Q: The target is an archaeal ATP-cone domain-containing protein, possibly just one domain of it: MVLIVKRKGHKEKFDEKKAYASCYYAARNCHYSEQKSEKIASAALSKLKSWLKGKNEIDSAELFQFIAKQLKQIDKDAGFMYETHRDIN

The starting nanobody, numbered sequentially along its chain, is: QVQLVESGGGLVQAEGSLRLSCLVSGDTSNAIFLGWYRQAPGKQREFVARIFVPGLIDYADSVRGRFTISKDNSKKTLYLQMGSLQPEDTAVYYCRLYSSDTYWGQGTQVTVSS

Backbone model:
């Protein structure tokens, strides 16, 4: 179980559902198909879960930067879209 | 172990409506999304709609505005309300649950006659 340390110091559990959805919609906002968006989100989530292995805590800013970096390596435009859109509403 | 059972398919006339149900059983605590897909004869299975566990919804462009995905957590049922049906919507419709694994139902046939 990995805890996310927020700006004000409180902690919450890492939520892979939220991480997946963020990556998925970054790709969809690039006007990619559902299939491509799923492939991108799945690849990003896989790398993220591997990176989190053995960690107990991580800053929310560090998490955001890691996800943005992985998305850029998988698909440059999806990574840029993620980086410029901070919220899923 | 997760099981998905679709129902509600059938024969319907063009411009008609139909509601599909997918009964979900087993442990769904790790589900990321549930969704509907379809496969017409001789075609690849295609995405129709999905609902992420936090409630965000996505549709294929071909069904946006005509189909509505929803779920009832108390009944453990995923729905697809299909309106303004056309012959092109004829397919076997599959329910999907995605987590670390993917689970599929066996499908339900929808046939739209002209």
């Amino acid at each position: 179980m990995v805890l996310i340390v927020k700006r004000k110091g409180h902690k919450e559990k890492f939520d892979e559902k939220k991480a997946y959805a963020s990556c998925y919609y970054a790709a969809r906002n690039c006007h990619y198909s559902e299939q491509k968006s799923e492939k991108i989100a799945s690849a990003a989530l896989s790398k993220l879960k591997s990176w989190l292995k053995g960690k107990n805590e991580i800053d929310s800013a560090e998490l955001f930067q890691f996800i943005a970096k992985q998305l850029k390596q998988i698909d440059k435009d999806a990574g840029f879209m993620y980086e410029t859109h901070r919220d899923i509403n | 172990q997760v099981q998905l059972v679709e129902s509600g398919g059938g024969l319907v006339q063009a411009e008609g409506s139909l509601r599909l149900s997918c009964l979900v059983s087993g442990d769904t605590s790790n589900a990321i999304f549930l969704g509907w897909y379809r496969q017409a004869p001789g075609k690849q299975r295609e995405f129709v709609a999905r609902i992420f566990v936090p409630g965000l919804i996505d549709y294929a462009d071909s069904v946006r505005g005509r189909f509505t995905i929803s779920k009832d957590n108390s009944k453990k049922t995923l729905y697809l309300q299909m309106g303004s049906l056309q012959p092109e919507d004829t397919a076997v419709y599959y329910c999907r649950l995605y987590s670390s694994d993917t689970y599929w139902g066996q499908g339900t046939q929808v046939t739209v006659s002209s």

A: All structures and outcomes here are computed predictions, with no binding measurements behind them.

Q: What happens in the first trial, with Val53Leu and Leu56Ile in the binder's CDR2?

A: The pair ranks lower than the starting design, which remains the reference, meaning the best design so far. Val53 rests against target Lys17, whereas Leu53 only grazes it. Ile56 keeps the contact with target Tyr25 but loses target Ile88, and binder Tyr98 loses its hydrogen bond to target Ser42. Both substitutions stay hydrophobic, so shape may be the problem.

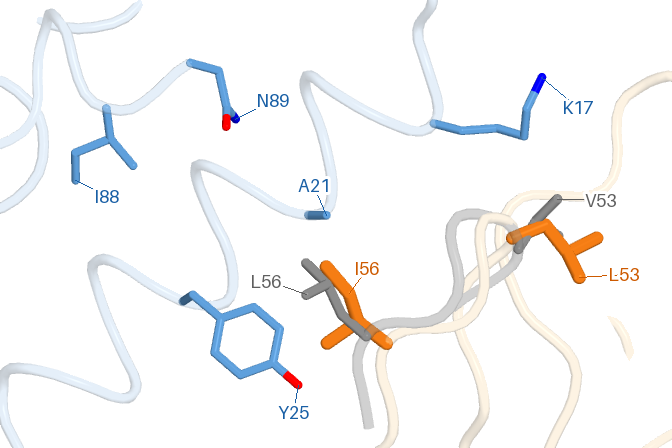
Val53Leu and Leu56Ile near target Lys17, Tyr25 and Ile88, with old side chains gray, new ones orange and target residues blue. Only one of the repeated predictions is pictured each time, with dashes for its possible hydrogen bonds; the text counts only contacts that most of the models share.

Q: What about Asp58Ser, also in CDR2?

A: It is strongly disfavored by the calculation. Asp58 lies against target Tyr24, hydrogen bonds to it and forms a salt bridge with target Arg28. With serine, no reliable binding arrangement emerges, plausibly because a short, neutral side chain cannot replace that carboxylate.

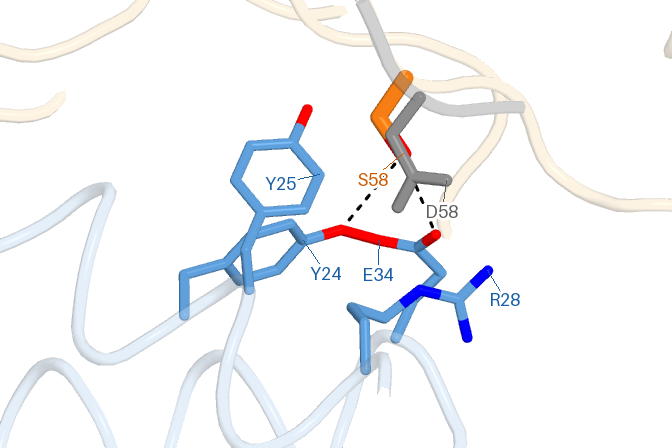
Asp58Ser beside target Tyr24, Tyr25 and Arg28.

Q: How does Phe33Ala in CDR1 fare?

A: It is expected to be a much weaker binder. Phe33 sits against target Tyr20, and the alanine variant cannot be placed with confidence. A methyl group probably leaves too much of that aromatic surface uncovered.

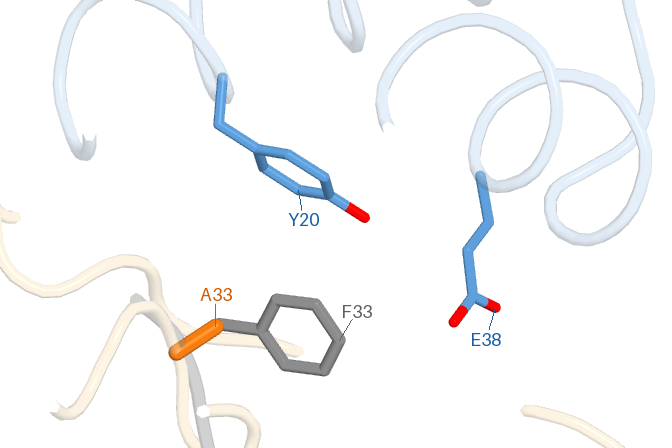
Phe33Ala with target Tyr20 and Glu38.

Q: And Phe33Met together with Arg96Met in CDR3?

A: This ranks far lower. In the reference, Phe33 meets target Tyr20 and Arg96 forms a salt bridge with target Glu38. Methionine supplies neither a ring nor a charge, and the modelled complex becomes uncertain. Either substitution could be responsible.

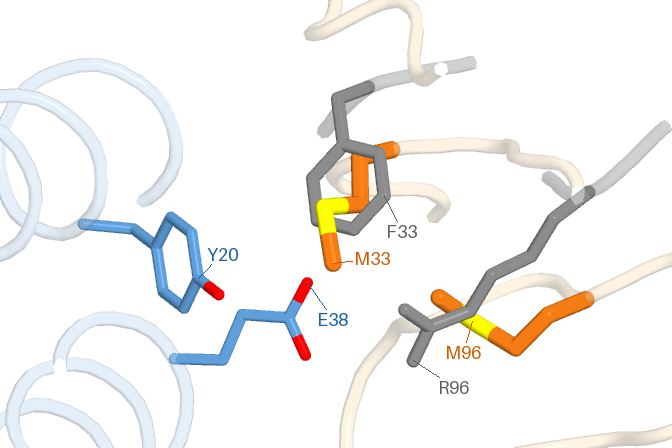
Phe33Met and Arg96Met near target Tyr20 and Glu38.

Q: What does Arg96Tyr do alone?

A: The calculation disfavors it. The salt bridge to target Glu38 disappears, and Tyr96 finds no lasting partner. The binder also shifts, separating its Tyr37 and Arg50 from target Glu34. Positive charge at position 96 seems to help align it over this acidic patch.

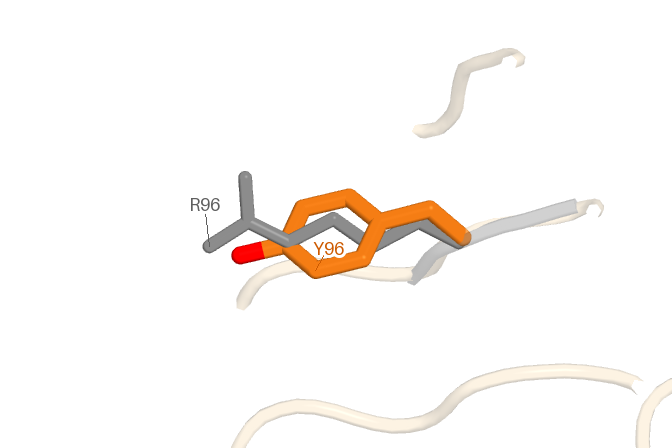
Arg96Tyr, with the old binder laid onto the new pose and no target residue near enough to draw.

Q: Suppose CDR2 takes Val53Pro, Leu56Ala and Asp58Lys at once?

A: A much weaker binder is expected. The original residues touch target Lys17, Tyr24, Tyr25, Arg28 and Ile88, while the variant has no dependable placement. Lysine could repel target Arg28, proline restricts the backbone and alanine offers less surface, but their effects cannot be separated.

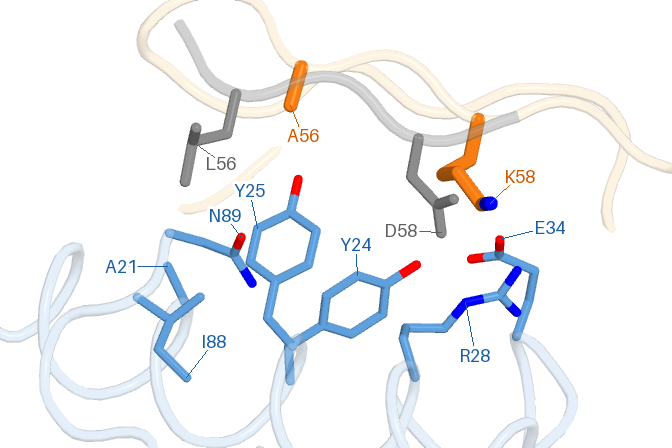
Asp58Lys and Leu56Ala near target Tyr24, Tyr25, Arg28 and Ile88.

Q: How does Leu56Asp compare with the reference?

A: It ranks lower. Leu56 contacts target Tyr25 and Ile88, and aspartate retains only Tyr25. Binder Pro54 now reaches target Lys17, but target Glu34 loses its hydrogen bond with binder Tyr37 and its packing with binder Arg50. A carboxylate may suit this hydrophobic spot poorly.

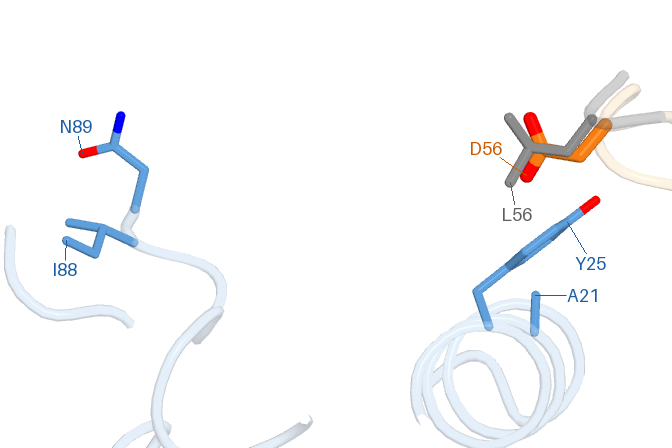
Leu56Asp beside target Tyr25 and Ile88.

Q: What comes of Arg50Trp with Asp58Glu, both in CDR2?

A: They are heavily disfavored by the calculation. Arg50 lies against target Tyr24 and makes salt bridges to target Glu34 and Glu38, while Asp58 pairs with target Arg28. The variant yields no trustworthy complex. Tryptophan's uncharged bulk, glutamate's extra length or both may upset these pairings.

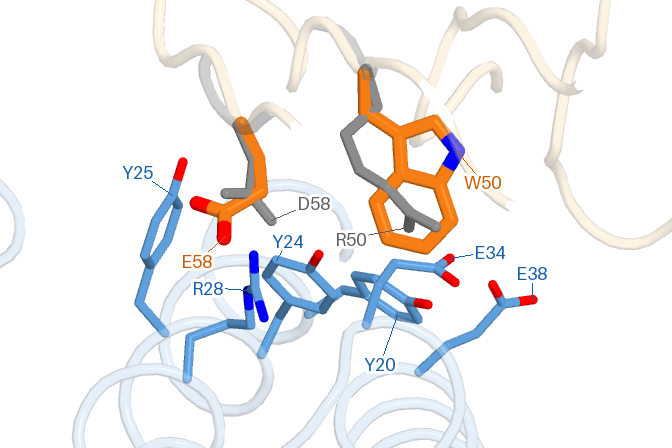
Arg50Trp and Asp58Glu laid onto the earlier pose, with target Tyr24, Arg28, Glu34 and Glu38.

Q: What about Ala31Ser and Ile32Phe in CDR1, plus Ser100Asp in CDR3?

A: This design ranks higher and becomes the reference, carrying all three forward. Ile32 touches target Lys17 and Tyr20, whereas Phe32 touches Tyr20 and Leu45. Position 31 still only brushes target Lys17, and position 100 has no stable contact.

Binder Arg50 and Asp58 gain hydrogen bonds to target Tyr24 and Tyr25, respectively, although some contacts with target Glu34 and Glu38 are lost. The larger hydrophobic ring may help, but the trial does not isolate it.

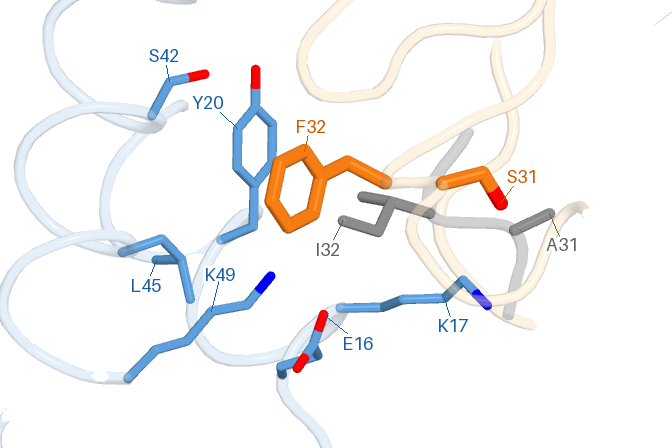
Ile32Phe and Ala31Ser near target Lys17, Tyr20 and Leu45.

Q: From there, what do Ser31Thr and Phe32Tyr do?

A: They rank about level with the reference and are not kept. Thr31, like serine, grazes target Lys17. Tyr32 keeps phenylalanine's contacts, adds packing with target Glu16 and Lys17, and hydrogen bonds to target Glu16 and Lys49. Elsewhere, the previous trial's contact changes reverse, so a richer local network brings no clear overall gain.

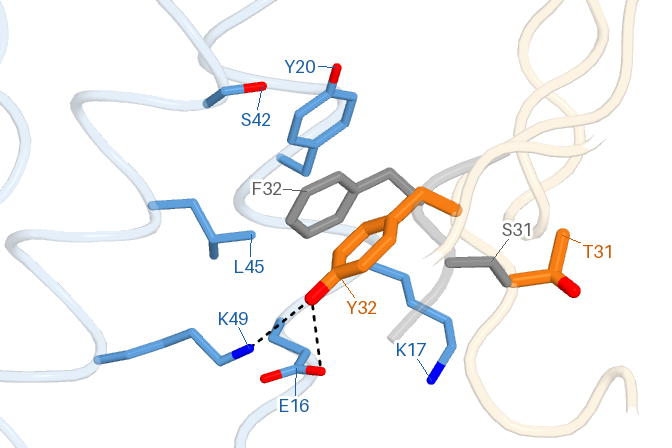
Phe32Tyr and Ser31Thr with target Glu16, Lys17, Tyr20 and Lys49.

Q: And Arg50Asn with Arg96Asn?

A: The calculation strongly disfavors them. Between them, the arginines form salt bridges to target Glu34 and Glu38, and Arg50 hydrogen bonds to target Tyr24. With two asparagines, the binder's position is unresolved, suggesting that polarity without charge or reach is insufficient.

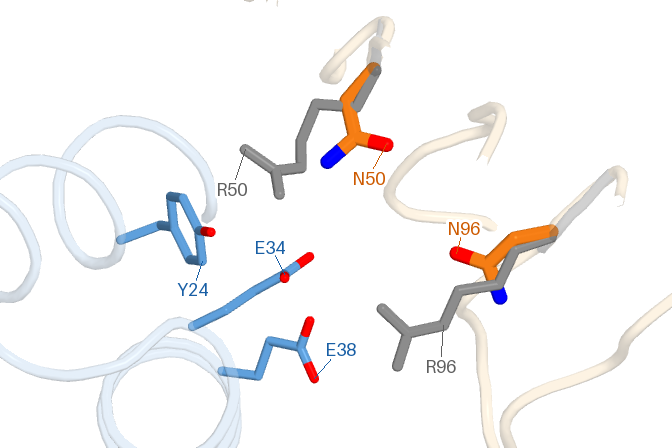
Arg50Asn and Arg96Asn laid onto the earlier pose, near target Tyr24, Glu34 and Glu38.

Q: How do Ile57Glu in CDR2 and Ser99Gly in CDR3 fare?

A: The variant is expected to be a stronger binder, and both substitutions enter the reference. Before and after, position 57 only skims target Tyr25 and position 99 has no consistent partner. The one new feature is binder Arg50 approaching the similarly charged target Arg28, so the contacts do not explain the gain.

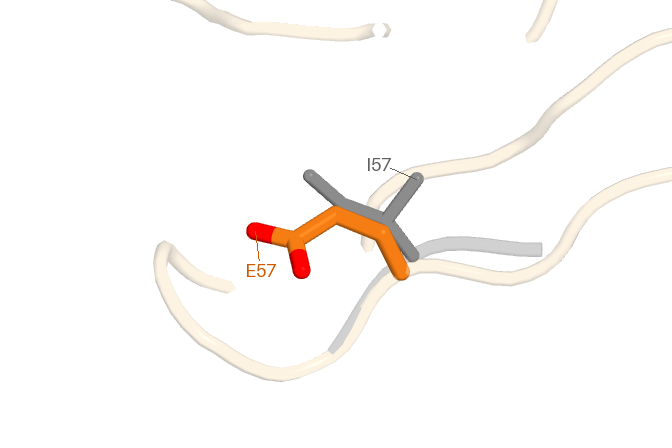
Ile57Glu, with no target residue close enough to show.

Q: What is the effect of Phe52Trp in CDR2?

A: It ranks far lower. Phe52 nestles among target Tyr20, Ala21, Tyr24 and Tyr25, but tryptophan keeps only Ala21. The binder moves, its Phe33 leaving target Tyr20 and its Val53 leaving target Lys18. The double ring is probably too large for this niche.

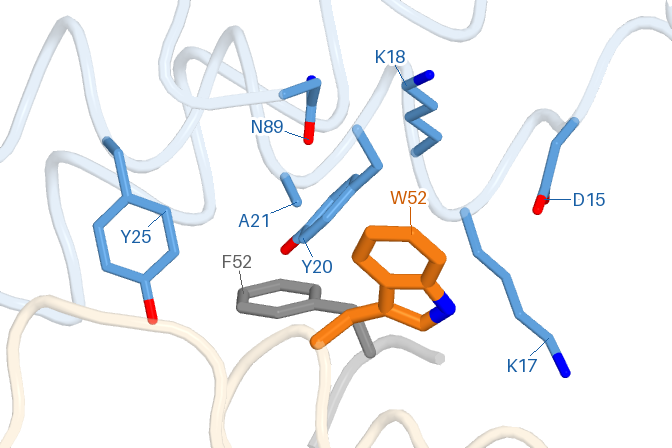
Phe52Trp among target Lys18, Tyr20, Ala21 and Tyr25.

Q: What about Arg96Lys and Tyr98Phe in CDR3?

A: Together they are expected to give a weaker binder. Lys96 preserves the salt bridge to target Glu38. Phe98 still touches that glutamate, but lacks tyrosine's contact with target Tyr20 and hydrogen bond to target Ser42. Those losses need not be the cause, since lysine also differs from arginine in reach and bonding geometry.

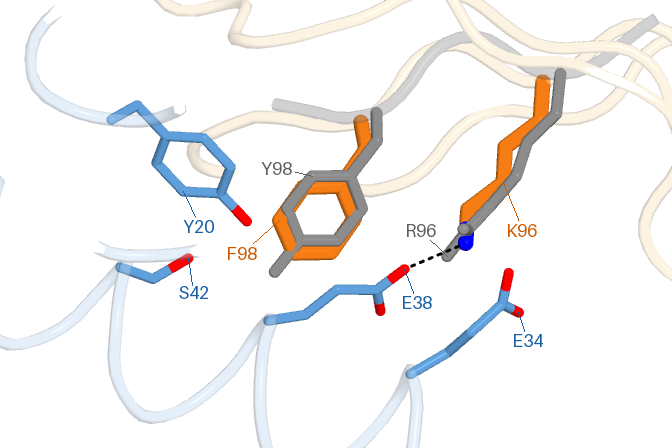
Tyr98Phe and Arg96Lys near target Tyr20, Glu38 and Ser42.

Q: How does Phe32Tyr do when paired with Leu56Pro?

A: The combination is disfavored by the calculation. Tyr32 again adds contacts with target Glu16 and Lys17, while position 56 trades target Lys18 for Tyr25. Binder Arg50 loses its hydrogen bond to target Tyr24. Since Tyr32 is tolerated in the earlier pairing, proline's backbone constraint is the likelier cause, though unproven.

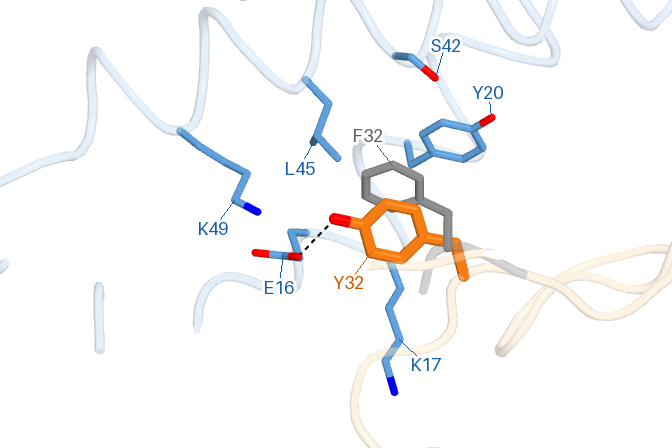
Phe32Tyr beside target Glu16, Lys17, Tyr20 and Leu45.

Q: And Arg50Tyr by itself?

A: This ranks far below the reference. Arg50 hydrogen bonds to target Tyr24 and pairs with target Glu34, whereas the tyrosine variant has no convincing bound arrangement. A neutral ring apparently cannot stand in for a long, positive side chain here.

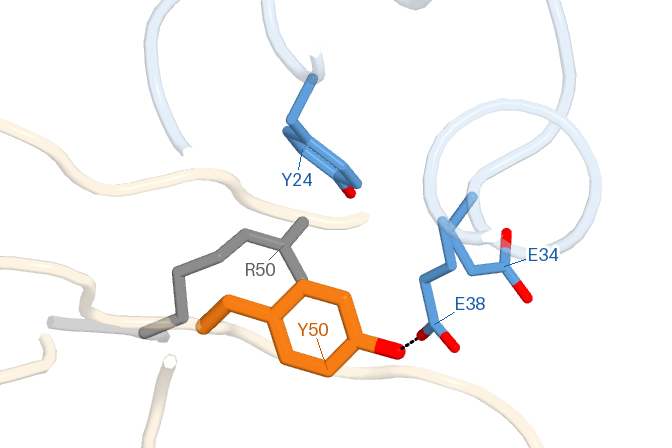
Arg50Tyr with target Tyr24, Glu34 and Glu38.

Q: What follows from Phe32Glu, Leu56Gly and Asp58Ser?

A: The result is expected to be a far weaker binder. In the reference, Phe32 covers target Tyr20 and Leu45, Leu56 touches target Lys18, and Asp58 hydrogen bonds to target Tyr25. The variant's placement is too uncertain to assign contacts. Asp58Ser is very costly alone in the starting design, so the other two are hard to judge.

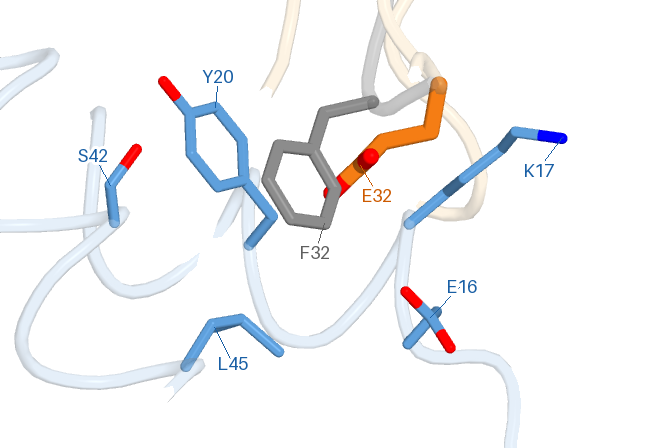
Phe32Glu laid onto the earlier pose, near target Glu16, Tyr20 and Leu45.

Q: What about Ser31His with Arg50Ile?

A: The calculation disfavors this sharply. His31 loses serine's faint contact with target Lys17. Ile50 only grazes target Tyr24, without arginine's hydrogen bond or its salt bridge to target Glu34. Binder Phe32 also leaves target Tyr20 and Leu45, despite some gains elsewhere. Losing arginine is the likelier cause, given the result for Arg50Tyr.

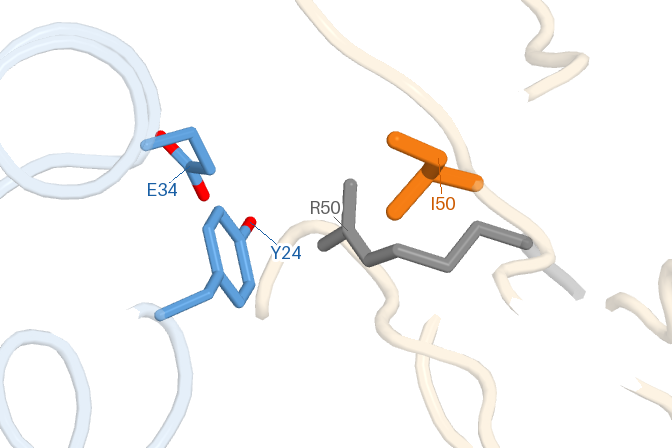
Arg50Ile beside target Tyr24 and Glu34.

Q: How does Tyr98Gly in CDR3 fare?

A: It is favored by the calculation and joins the reference. Tyr98 lies against target Tyr20 and Glu38 and hydrogen bonds to target Ser42, while glycine makes no persistent contact.

However, binder Arg50 regains its salt bridge to target Glu38 and no longer sits close to target Arg28, though it gives up its hydrogen bond to target Tyr24. Binder Phe32 gains target Glu16, and framework Phe47 replaces binder Tyr37 in packing against target Glu34. Removing the ring may let its neighbors settle more comfortably.

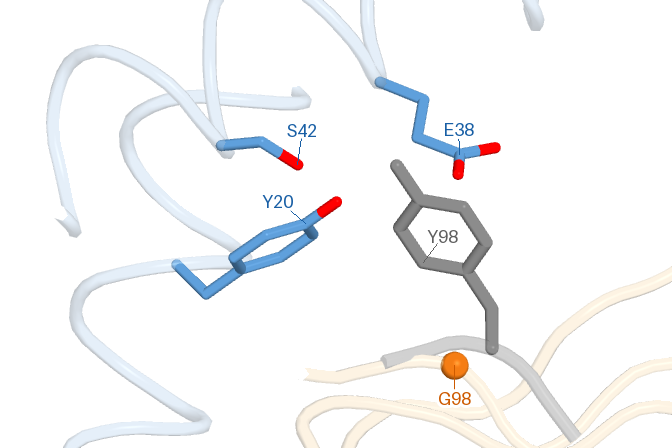
Tyr98Gly near target Tyr20, Glu38 and Ser42.

Q: Which design is best overall?

A: The one carrying Ala31Ser, Ile32Phe, Ile57Glu, Tyr98Gly, Ser99Gly and Ser100Asp. It ranks far higher than the start, and its interface is confidently predicted.

Its sequence is: QVQLVESGGGLVQAEGSLRLSCLVSGDTSNSFFLGWYRQAPGKQREFVARIFVPGLEDYADSVRGRFTISKDNSKKTLYLQMGSLQPEDTAVYYCRLGGDDTYWGQGTQVTVSS

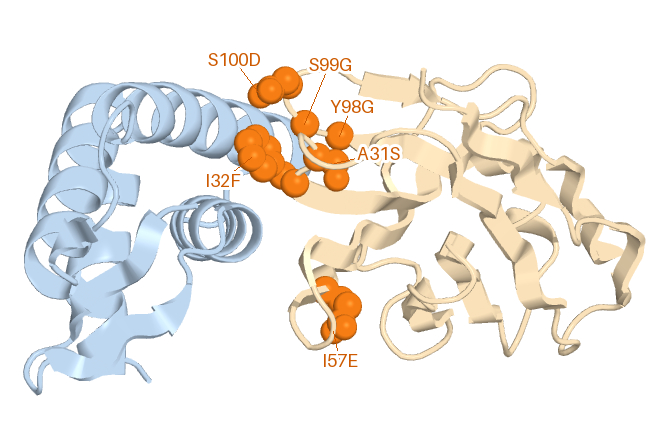
The whole final complex, with the target pale blue, the binder pale orange and side chains that differ from the start as orange spheres.

Q: So what does this target want from a binder?

A: The predictions favor an aromatic center flanked by complementary charges. Binder Phe52 fits among target Tyr20, Ala21, Tyr24 and Tyr25, while binder Phe33 and a ring at position 32 cover target Tyr20. Binder Val53 and Leu56 add hydrophobic contact alongside.

Around that center, they favor arginines at binder positions 50 and 96 facing the acidic patch of target Glu34 and Glu38, supported by framework Tyr37 and Phe47, and aspartate at 58 facing target Tyr24 and Arg28. Binder Asp100 also pairs with target Lys49 in the final model, though its contribution is not isolated. At position 98, glycine is preferred to tyrosine despite making less contact.

They disfavor removing the charges at binder positions 50, 58 or 96, shrinking Phe33 to alanine, enlarging Phe52 to tryptophan, or placing aspartate at 56.